The starting design was an antibody Fv directed at a membrane-binding protein from Flavobacterium, and it had no well-defined position on that target. Every structure and binding effect described here was computed, not measured.

Target: MKKYIMIAAVLISSVVMAQNKQPKLEAVGDMVKVTYLHDNGQVQQQGYYKNGKLEGQWVSFDDKGNKVAVAEYNNGQKVGTWLHWNEAAISQVSYSNNRIASVRNIKKDNLVNVD

Starting Fv: VH: QVQLVQSGAEVKKPGSSVKVSCKASGGTLSGYRVSWVRQAPGQGLEWMGWIFPVAGNTNYAQKFQGRVIITADESSNTAYMELNSLKSEDTAVYYCAKARVGDPGDIFGQNGGPFDIWGQGTMVTVSS VL: DIVLTQTPLSLPVSLGDQASISCRSSQSLVDEFGFNGLHWYLQKPGQSPKLLIYKASNRFSGVPDRFSGSGSGTDFTLKISRVEAEDLGVYFCSQAYDEDSITFGAGTKLELK

Structure prediction before any mutation:
């Protein structure tokens, strides 16, 4: 017990314990991939940082593993087409460097029927 | 459970600087935005700025731009707020607060609140 | 900056009363995805603020179900169905809709008559 407590206190250093208790960080080329977890261990959010800024695709999930949002960043700014799934619809928002270019809401029943 | 413990009360003279620390235990700060919020005696809450330690970026409220410096030290799991050129109007309790990782639709790095964990506060008194 | 106006500023109650606190925003807090960036905090005497309600209507972990939040856009309400002694203090609404300029309402002091 005492040895385990002392070892655990030593292993609570920011390097070792931070990786085990933190969002998961992975080097991917010149970017860092970050994965956040729900309390139940399912992925909550995942995306990339480049030079300390939001970069590329970011995706979020509910605690059942369903995708609920897709985002895109370039150099920390909102770009591209963003999607959000709610109970009845998909919200689609297009950005040009943080500026909203268009907004569209597509009911899920209509999306299935139109396809 | 994450807890935020701040440095002790300070008494400062006008024109000087103060640096308040905010140490986390039971988890790390590096994956979360940390904000500083102050409250003058008998007054409401005033947001000063945030740091996102893993990315190293900061954002300051316009009122404090040029006077506030927010930093973080990952090795000690501690955030700091330094306020320069102190005036009597800066007499307040200073809080650090951790932003909650957002619900679906809240993308990490774009969510400045809500604040789910607060430090106990640090009283800074500026008097001549 | 987004201005949040709370009413009333002082709310005297008896224990067991129902209480209602209003927060009005100078602009809509509904984002492009339908979320409201409005949050409620309670600051008990001598304590730090504590999160009660986030995104207008979601109770934070450990918050009793006698607390509820409602509203959308510019008008928001916090309700307490039966006030208990531990509920006394100052209630703040806050917006993080503009994460570059986070603001708070002036506060509503819930106090005994």
């Amino acid at each position: 017990m005492k040895k385990y407590i002392m070892i655990a206190a030593v292993l609570i250093s920011s390097v070792v314990m931070a990786q085990n208790k933190q969002p998961k960080l992975e080097a991917v080329g010149d970017m860092v991939k970050v994965t956040y977890l729900h309390d139940n261990g399912q992925v909550q959010q995942q995306g990339y940082y480049k030079n300390g800024k939001l970069e590329g695709q970011w995706v979020s999930f509910d605690d059942k593993g369903n995708k609920v949002a897709v985002a895109e960043y370039n150099n920390g700014q909102k770009v591209g087409t963003w999607l959000h799934w709610n109970e009845a619809a998909i919200s689609q928002v297009s950005y040009s460097n943080n500026r909203i270019a268009s907004v569209r809401n597509i009911k899920k029943d209509n999306l299935v029927n139109v396809d | 459970q994450v807890q935020l413990v701040q440095s002790g009360a300070e008494v400062k003279k006008p024109g000087s600087s103060v640096k308040v620390s905010c140490k986390a235990s039971g988890g790390t700060l590096s994956g979360y935005r940390v904000s500083w919020v102050r409250q003058a005696p008998g007054q409401g809450l005033e947001w000063m700025g945030w740091i996102f330690p893993v990315a190293g970026n900061t954002n300051y409220a316009q009122k404090f731009q040029g006077r506030v410096i927010i930093t973080a030290d990952e090795s000690s799991n501690t955030a700091y707020m330094e306020l320069n050129s102190l005036k009597s109007e800066d007499t307040a309790v200073y809080y650090c607060a951790k932003a909650r990782v957002g619900d679906p639709g809240d993308i990490f790095g774009q969510n400045g609140g809500p604040f789910d964990i607060w430090g106990q506060g640090t009283m800074v008194t500026v008097s001549s | 900056d987004i201005v949040l106006t709370q009413t009333p500023l002082s709310l005297p109650v008896s224990l067991g009363d129902q209480a209602s606190i209003s927060c009005r925003s100078s602009q809509s807090l509904v984002d492009e995805f339908g979320f409201n960036g409005l949050h409620w905090y309670l600051q008990k005497p001598g304590q730090s603020p504590k999160l009660l309600i986030y995104k207008a209507s979601n109770r934070f972990s450990g918050v009793p179900d006698r607390f509820s939040g409602s509203g959308s856009g510019t008008d928001f309400t916090l309700k307490i169905s039966r006030v208990e002694a531990e509920d006394l203090g100052v209630y703040f609404c806050s917006q993080a809709y503009d994460e570059d300029s986070i603001t708070f309402g002036a506060g509503t002091k819930l106090e005994l008559k």

Numbering is sequential along each chain. Antibody residues are marked VH or VL, and unmarked residues belong to the target.

## Round 1

With VH Phe108Met/Gln110Val, the complex was predicted to be about as tight as before. In CDR-H3, VH Met108 only grazed Tyr73 and VH Val110 only grazed Tyr49. The starting design remained the parent sequence.

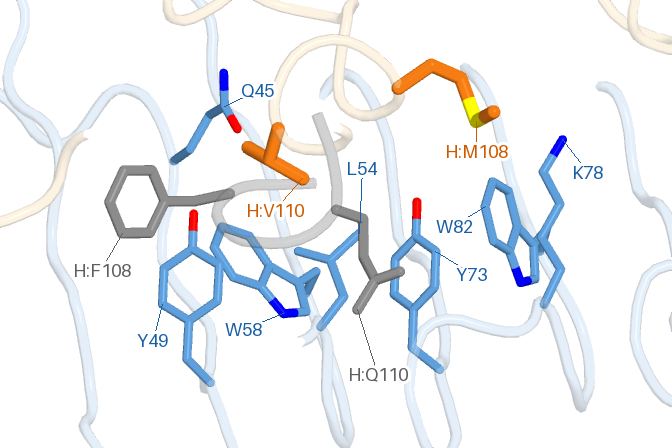
VH Phe108Met/Gln110Val with Tyr49 and Tyr73, showing old side chains in gray, new ones in orange and target residues in blue. In every panel, a dashed line is a polar contact in that particular model; the discussion ignores those that don't recur across predictions.

## Round 2

All told, VH Asn57Thr/VL Phe35Asn was predicted to bind more strongly, and it became the parent sequence. The Fv now had a defined pose, but VH Thr57 made no lasting contact and VL Asn35 merely brushed His84, leaving the gain unexplained.

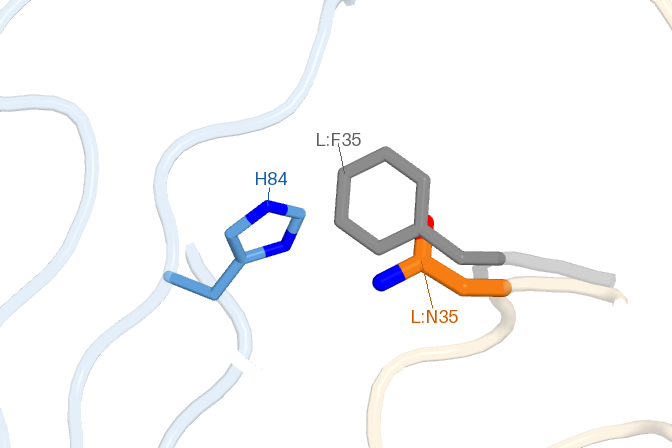
VL Phe35Asn with His84.

## Round 3

When the Fv carried VH Gly31Asp/Phe108Leu, its predicted affinity fell sharply. VH Gly31 had made a backbone hydrogen bond to Tyr36, while VH Phe108 lay against Gln45, Trp58 and Ala71. The variant had no reliable pose, and either mutation could have been responsible.

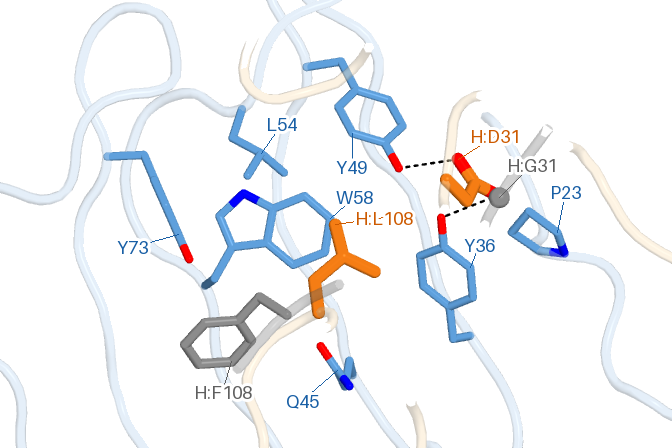
VH Gly31Asp/Phe108Leu with Tyr36, Gln45 and Trp58.

## Round 4

Next came VH Gln110Trp, predicted to reduce binding. The glutamine had lightly touched Tyr49 and Leu54, and with tryptophan the pose became uncertain. The bulky indole may have lacked room.

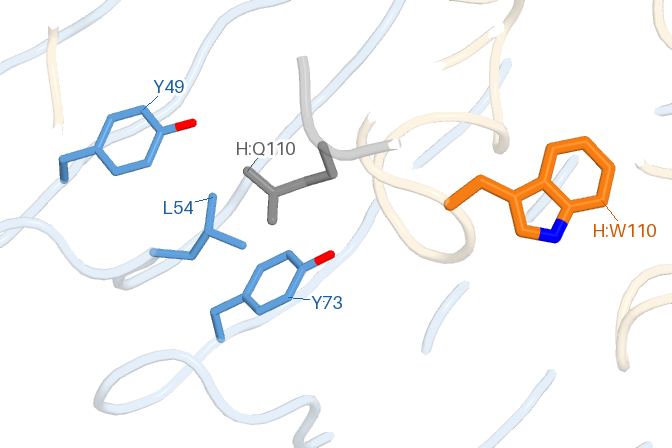
VH Gln110Trp, overlaid on the earlier pose, with Tyr49 and Leu54.

## Round 5

The modelled VH Val101Leu complex was about as tight as that of the parent sequence. Leucine kept valine's contact with Tyr36 and added Gln44 and Gln45. However, the pose shifted, trading contacts such as VL Phe33 with Val93 for others such as VH Pro104 with Ser60. The mutation was not kept.

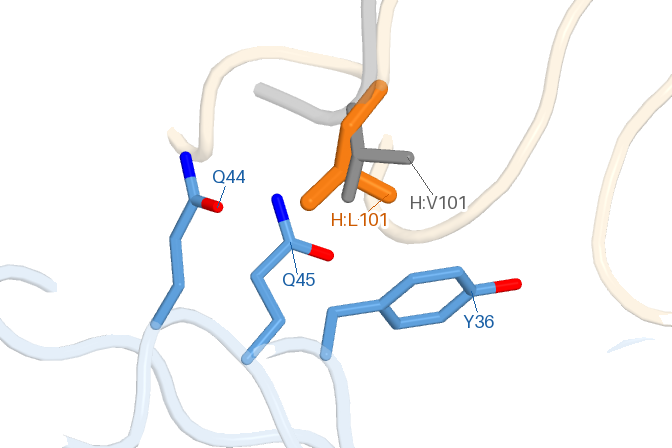
VH Val101Leu with Tyr36, Gln44 and Gln45.

## Round 6

Overall, VH Gly31Leu/VL Phe33Ser was predicted to bind far more weakly, and it had no settled pose. VL Phe33 had nestled against Trp82, His84 and Val93, a surface that small, polar serine would cover poorly. Leucine might also have crowded the backbone bond from VH Gly31 to Tyr36.

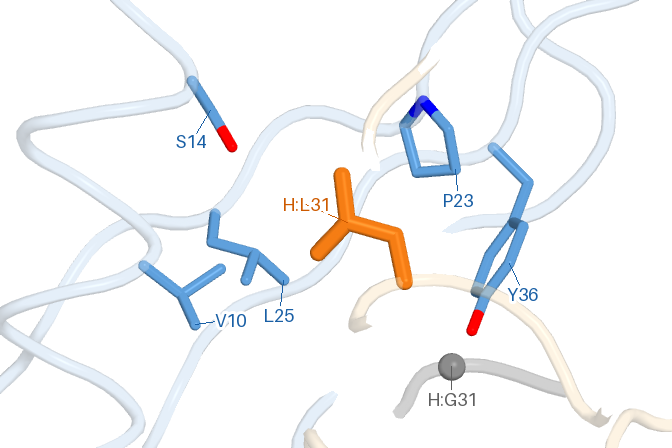
VH Gly31Leu with Pro23, Leu25 and Tyr36.

## Round 7

With VH Phe52Leu/Val101Ile, predicted affinity held steady. VH Leu52 met Tyr49 as phenylalanine had, and VH Ile101 kept Tyr36 while adding Gln45. VH Ala55 gained contact with Gly52, but VH Gly102 lost its backbone bond to Gln45. The parent sequence stayed unchanged.

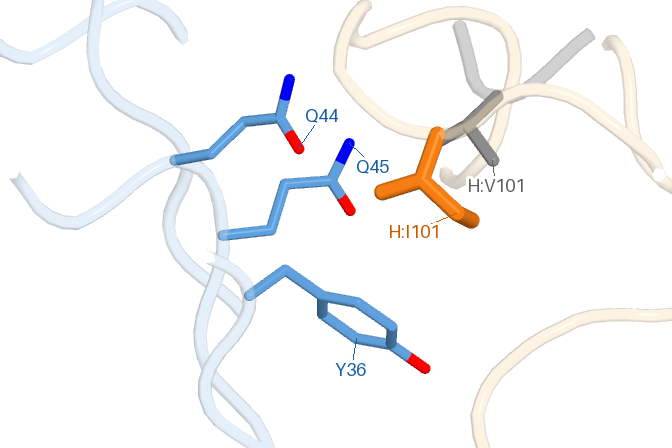
VH Val101Ile with Tyr36, Gln44 and Gln45.

## Round 8

For VH Val101Thr/VL Glu32Val, the prediction was greatly reduced binding, without a dependable pose. VL Glu32 had formed a salt bridge with Lys78, hydrogen-bonded to Tyr95 and rested against Val93 and Ile100. Valine could supply neither polar interaction, while threonine put a hydroxyl where VH Val101 had met Tyr36. Both may have contributed.

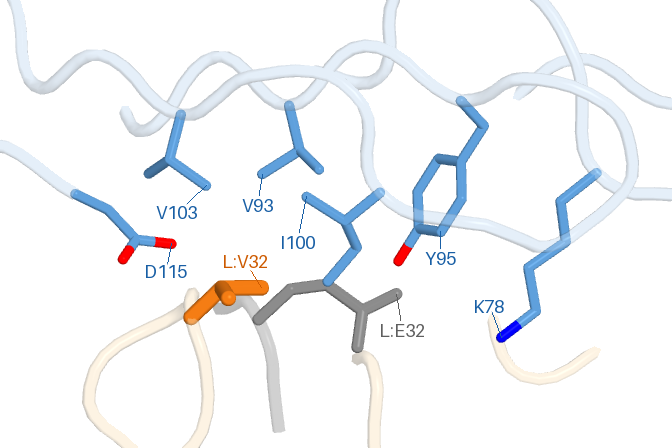
VL Glu32Val with Lys78, Val93, Tyr95 and Ile100.

## Round 9

The VH Gly31Thr/VL Glu32Asn complex was computed to be much looser, with no clear pose. Asparagine can hydrogen-bond, but it lacks the charge and reach that VL Glu32 brought to Lys78. Threonine also added a branched side chain at the backbone contact with Tyr36, so the cause remained ambiguous.

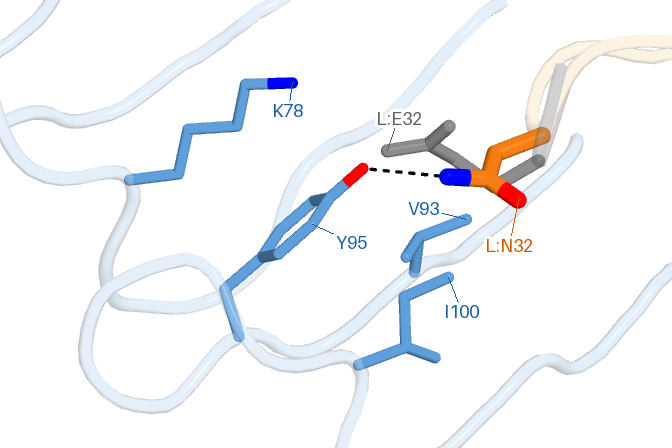
VL Glu32Asn with Lys78 and Tyr95.

## Round 10

Taken together, VH Tyr32Met/Phe52Tyr/Ala55His was predicted to bind far more weakly. VH Tyr32 had leaned on Pro23, and VH Phe52 and VH Ala55 on Tyr49. The variant could not be placed reliably, perhaps because two larger, more polar residues crowded Tyr49.

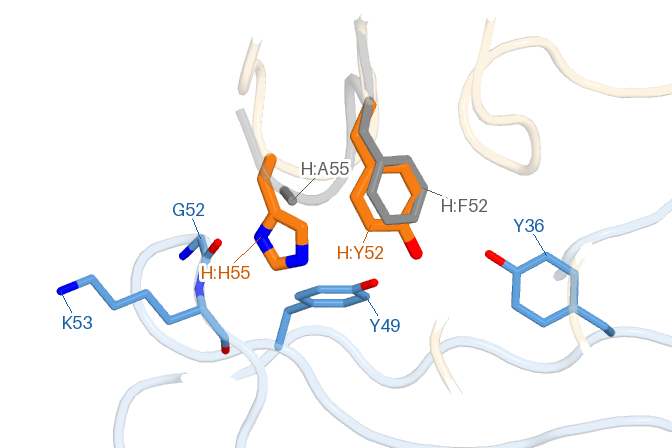
VH Phe52Tyr/Ala55His, overlaid on the earlier pose, with Tyr49 and Gly52.

## Round 11

When the Fv carried VH Val54Phe/Gly105Ala with VL Asn35Phe, its predicted affinity rose, making this the parent sequence. The pose shifted, and where VH Val54 had touched Tyr49, phenylalanine spread across Leu25, Glu26, Ala27 and Val32. VH Ala105 skimmed Val68 and His84, while the restored VL Phe35 had no consistent partner. Covering that largely nonpolar patch plausibly helped, though no mutation was isolated.

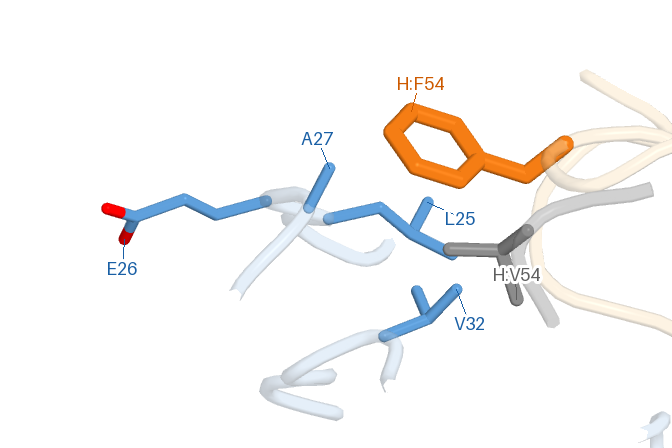
VH Val54Phe with Leu25, Glu26, Ala27 and Val32.

## Round 12

VH Thr28Leu/Asn59Trp/Gly102Arg came next and was predicted to reduce binding. The backbone bonds from VH position 28 to Gln22 and VH position 102 to Gln45 survived, and VH Trp59 met Lys53 more fully than asparagine had. However, threonine's packing against Gln22 disappeared, as did hydrogen bonds from VH Gly109 to Gln45 and VH Gln110 to Tyr49.

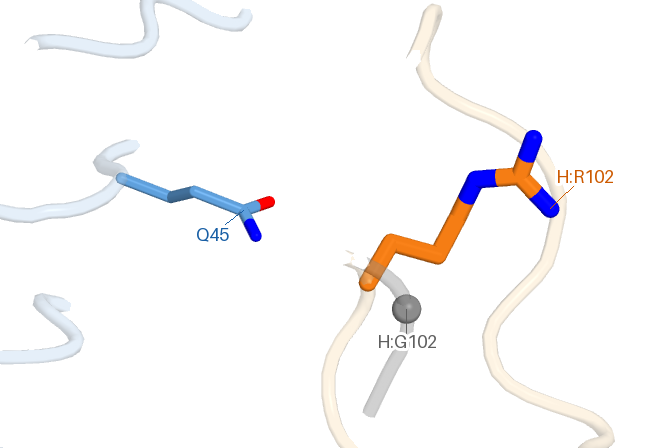
VH Gly102Arg with Gln45.

## Round 13

With VH Ile107Thr/Gly109Met and VL Glu32Arg, the modelled complex was less tight. VH Thr107 reached His84, and VH Met109 lay against Gln45 and Trp58 but lacked glycine's backbone bond to Gln45. VL Arg32 left Tyr95 and Ile100 for Val103, and VH Pro104 lost its hold on Gln44 and Ser60. The new contacts apparently did not repay these losses.

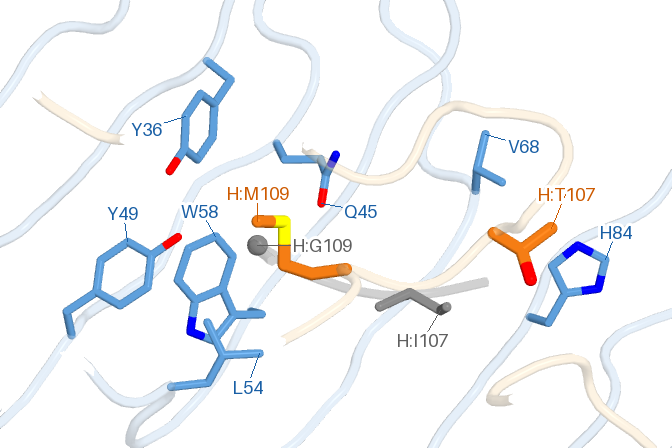
VH Ile107Thr/Gly109Met with Gln45, Trp58 and His84.

## Round 14

On its own, VH Phe52Leu was predicted to bind far more strongly, and it became the parent sequence. Phenylalanine had touched Leu25, Val32, Tyr49 and Gly52, whereas leucine touched only Tyr49. The pose shifted, bringing VH Phe54 onto Tyr49, VH Tyr32 onto Tyr36 and the VH Gly102 backbone to Gln44.

This mutation had been part of a neutral pair in round 7, before VH Phe54 was present. The smaller residue may now have let that neighbouring ring settle.

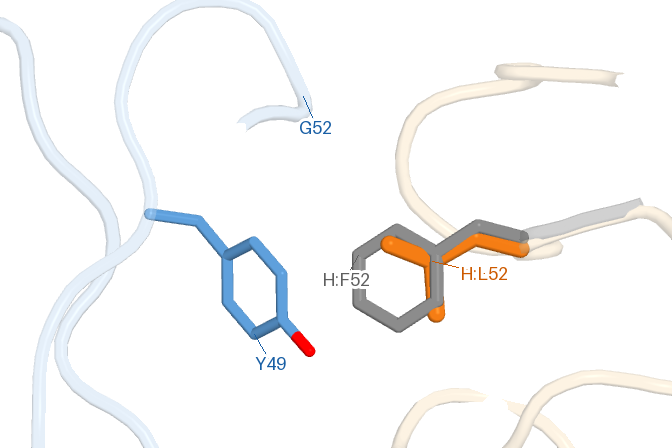
VH Phe52Leu with Tyr49 and Gly52.

## Round 15

With VH Leu52Phe/Phe54Met, predicted affinity dropped steeply. The pose shifted, with VH Phe52 still at Tyr49 and VH Met54 keeping Leu25 and Tyr49 but exchanging Val32 for Val34. These similar contacts explained little, although undoing round 14 probably accounted for some of the loss.

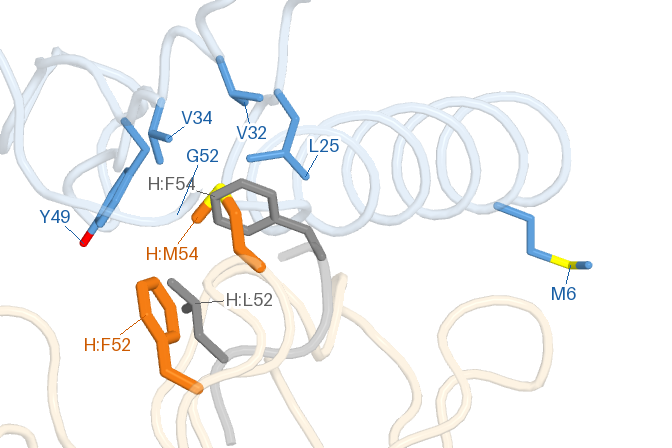
VH Leu52Phe/Phe54Met with Leu25, Val32, Val34 and Tyr49.

## Round 16

For VH Gly31Ala/Phe108Val, the prediction was enhanced binding, and both mutations were carried forward. VH Ala31 kept the backbone bond to Tyr36 and added packing against Pro23, Leu25 and Tyr36, suggesting room for a methyl group.

VH Phe108 had lain against Ala69, Ala71, Trp82 and His84. Valine instead sat among Gln45, Trp58, Val59, Ser60 and Ala69, and its backbone bonded to Tyr73 rather than Lys78. VH Gly109 and VH Asn111 gained hydrogen bonds to Gln45, and VL Glu32 regained its salt bridge with Lys78. Either mutation may have driven the gain.

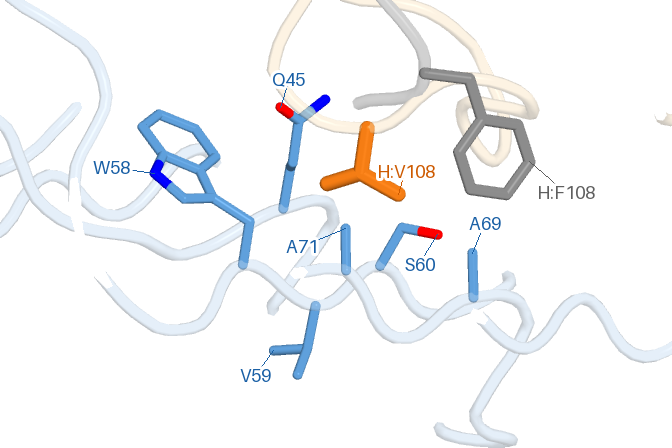
VH Phe108Val with Gln45, Trp58, Val59, Ser60 and Ala69.

## Round 17

The VH Tyr32Trp/Phe54Trp complex was predicted to be much less tight. Both tryptophans kept their predecessors' partners: Pro23 and Tyr36 for VH Trp32, and Leu25, Val32 and Tyr49 for VH Trp54. Yet the bond from VH Asn111 to Gln45 and the salt bridge from VL Glu32 to Lys78 vanished, suggesting that the larger rings disturbed the fit elsewhere.

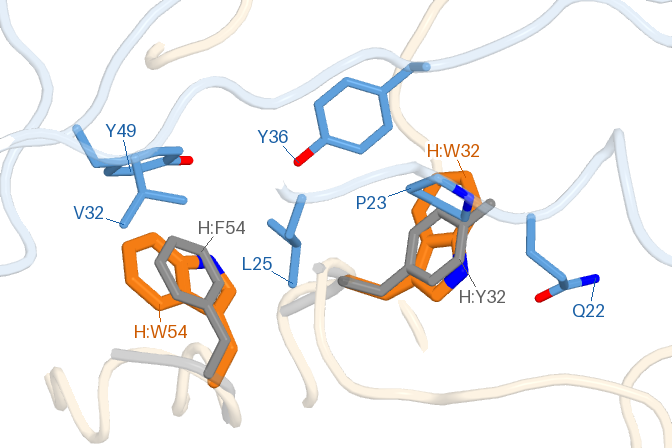
VH Tyr32Trp/Phe54Trp with Pro23, Leu25, Val32, Tyr36 and Tyr49.

## What the target wants

The round 16 design was best overall, with a well-defined interface and far stronger predicted binding than the start. It carried VH Gly31Ala/Phe52Leu/Val54Phe/Asn57Thr/Gly105Ala/Phe108Val, with VL back at its original sequence.

Final Fv: VH: QVQLVQSGAEVKKPGSSVKVSCKASGGTLSAYRVSWVRQAPGQGLEWMGWILPFAGTTNYAQKFQGRVIITADESSNTAYMELNSLKSEDTAVYYCAKARVGDPADIVGQNGGPFDIWGQGTMVTVSS VL: DIVLTQTPLSLPVSLGDQASISCRSSQSLVDEFGFNGLHWYLQKPGQSPKLLIYKASNRFSGVPDRFSGSGSGTDFTLKISRVEAEDLGVYFCSQAYDEDSITFGAGTKLELK

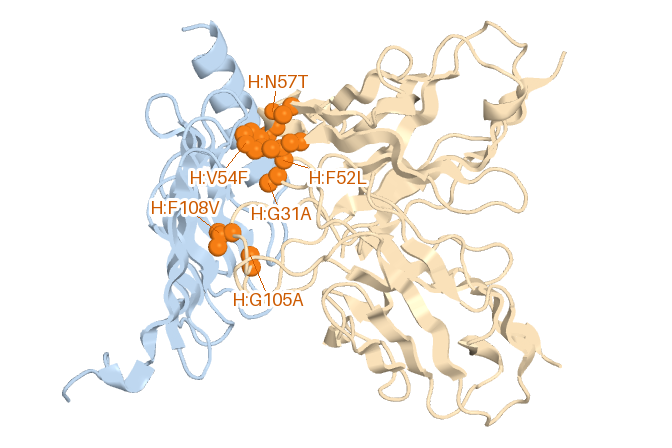
The final complex, with the target pale blue, the Fv pale orange and side chains that differ from the start as orange spheres.

The predictions favor closely sized hydrophobic residues over Pro23, Leu25, Val32, Tyr36 and Tyr49: alanine at VH 31, tyrosine at VH 32, leucine at VH 52 and phenylalanine at VH 54. In CDR-H3, they favor compact valine at VH 108 beside Trp58 and an aliphatic residue at VH 101, with VH Gly102, VH Gly109 and VH Asn111 hydrogen-bonding to Gln44 and Gln45. In CDR-L1, they favor glutamate at VL 32 for Lys78 and Tyr95, and an aromatic ring at VL 33 against Trp82, His84 and Val93.

The models argue against tryptophan at VH 110 or at both VH 32 and VH 54, anything larger than alanine at VH 31, and replacing VL Glu32 or VL Phe33. Most of these warnings came from combined mutations, so they remain tentative for any single position.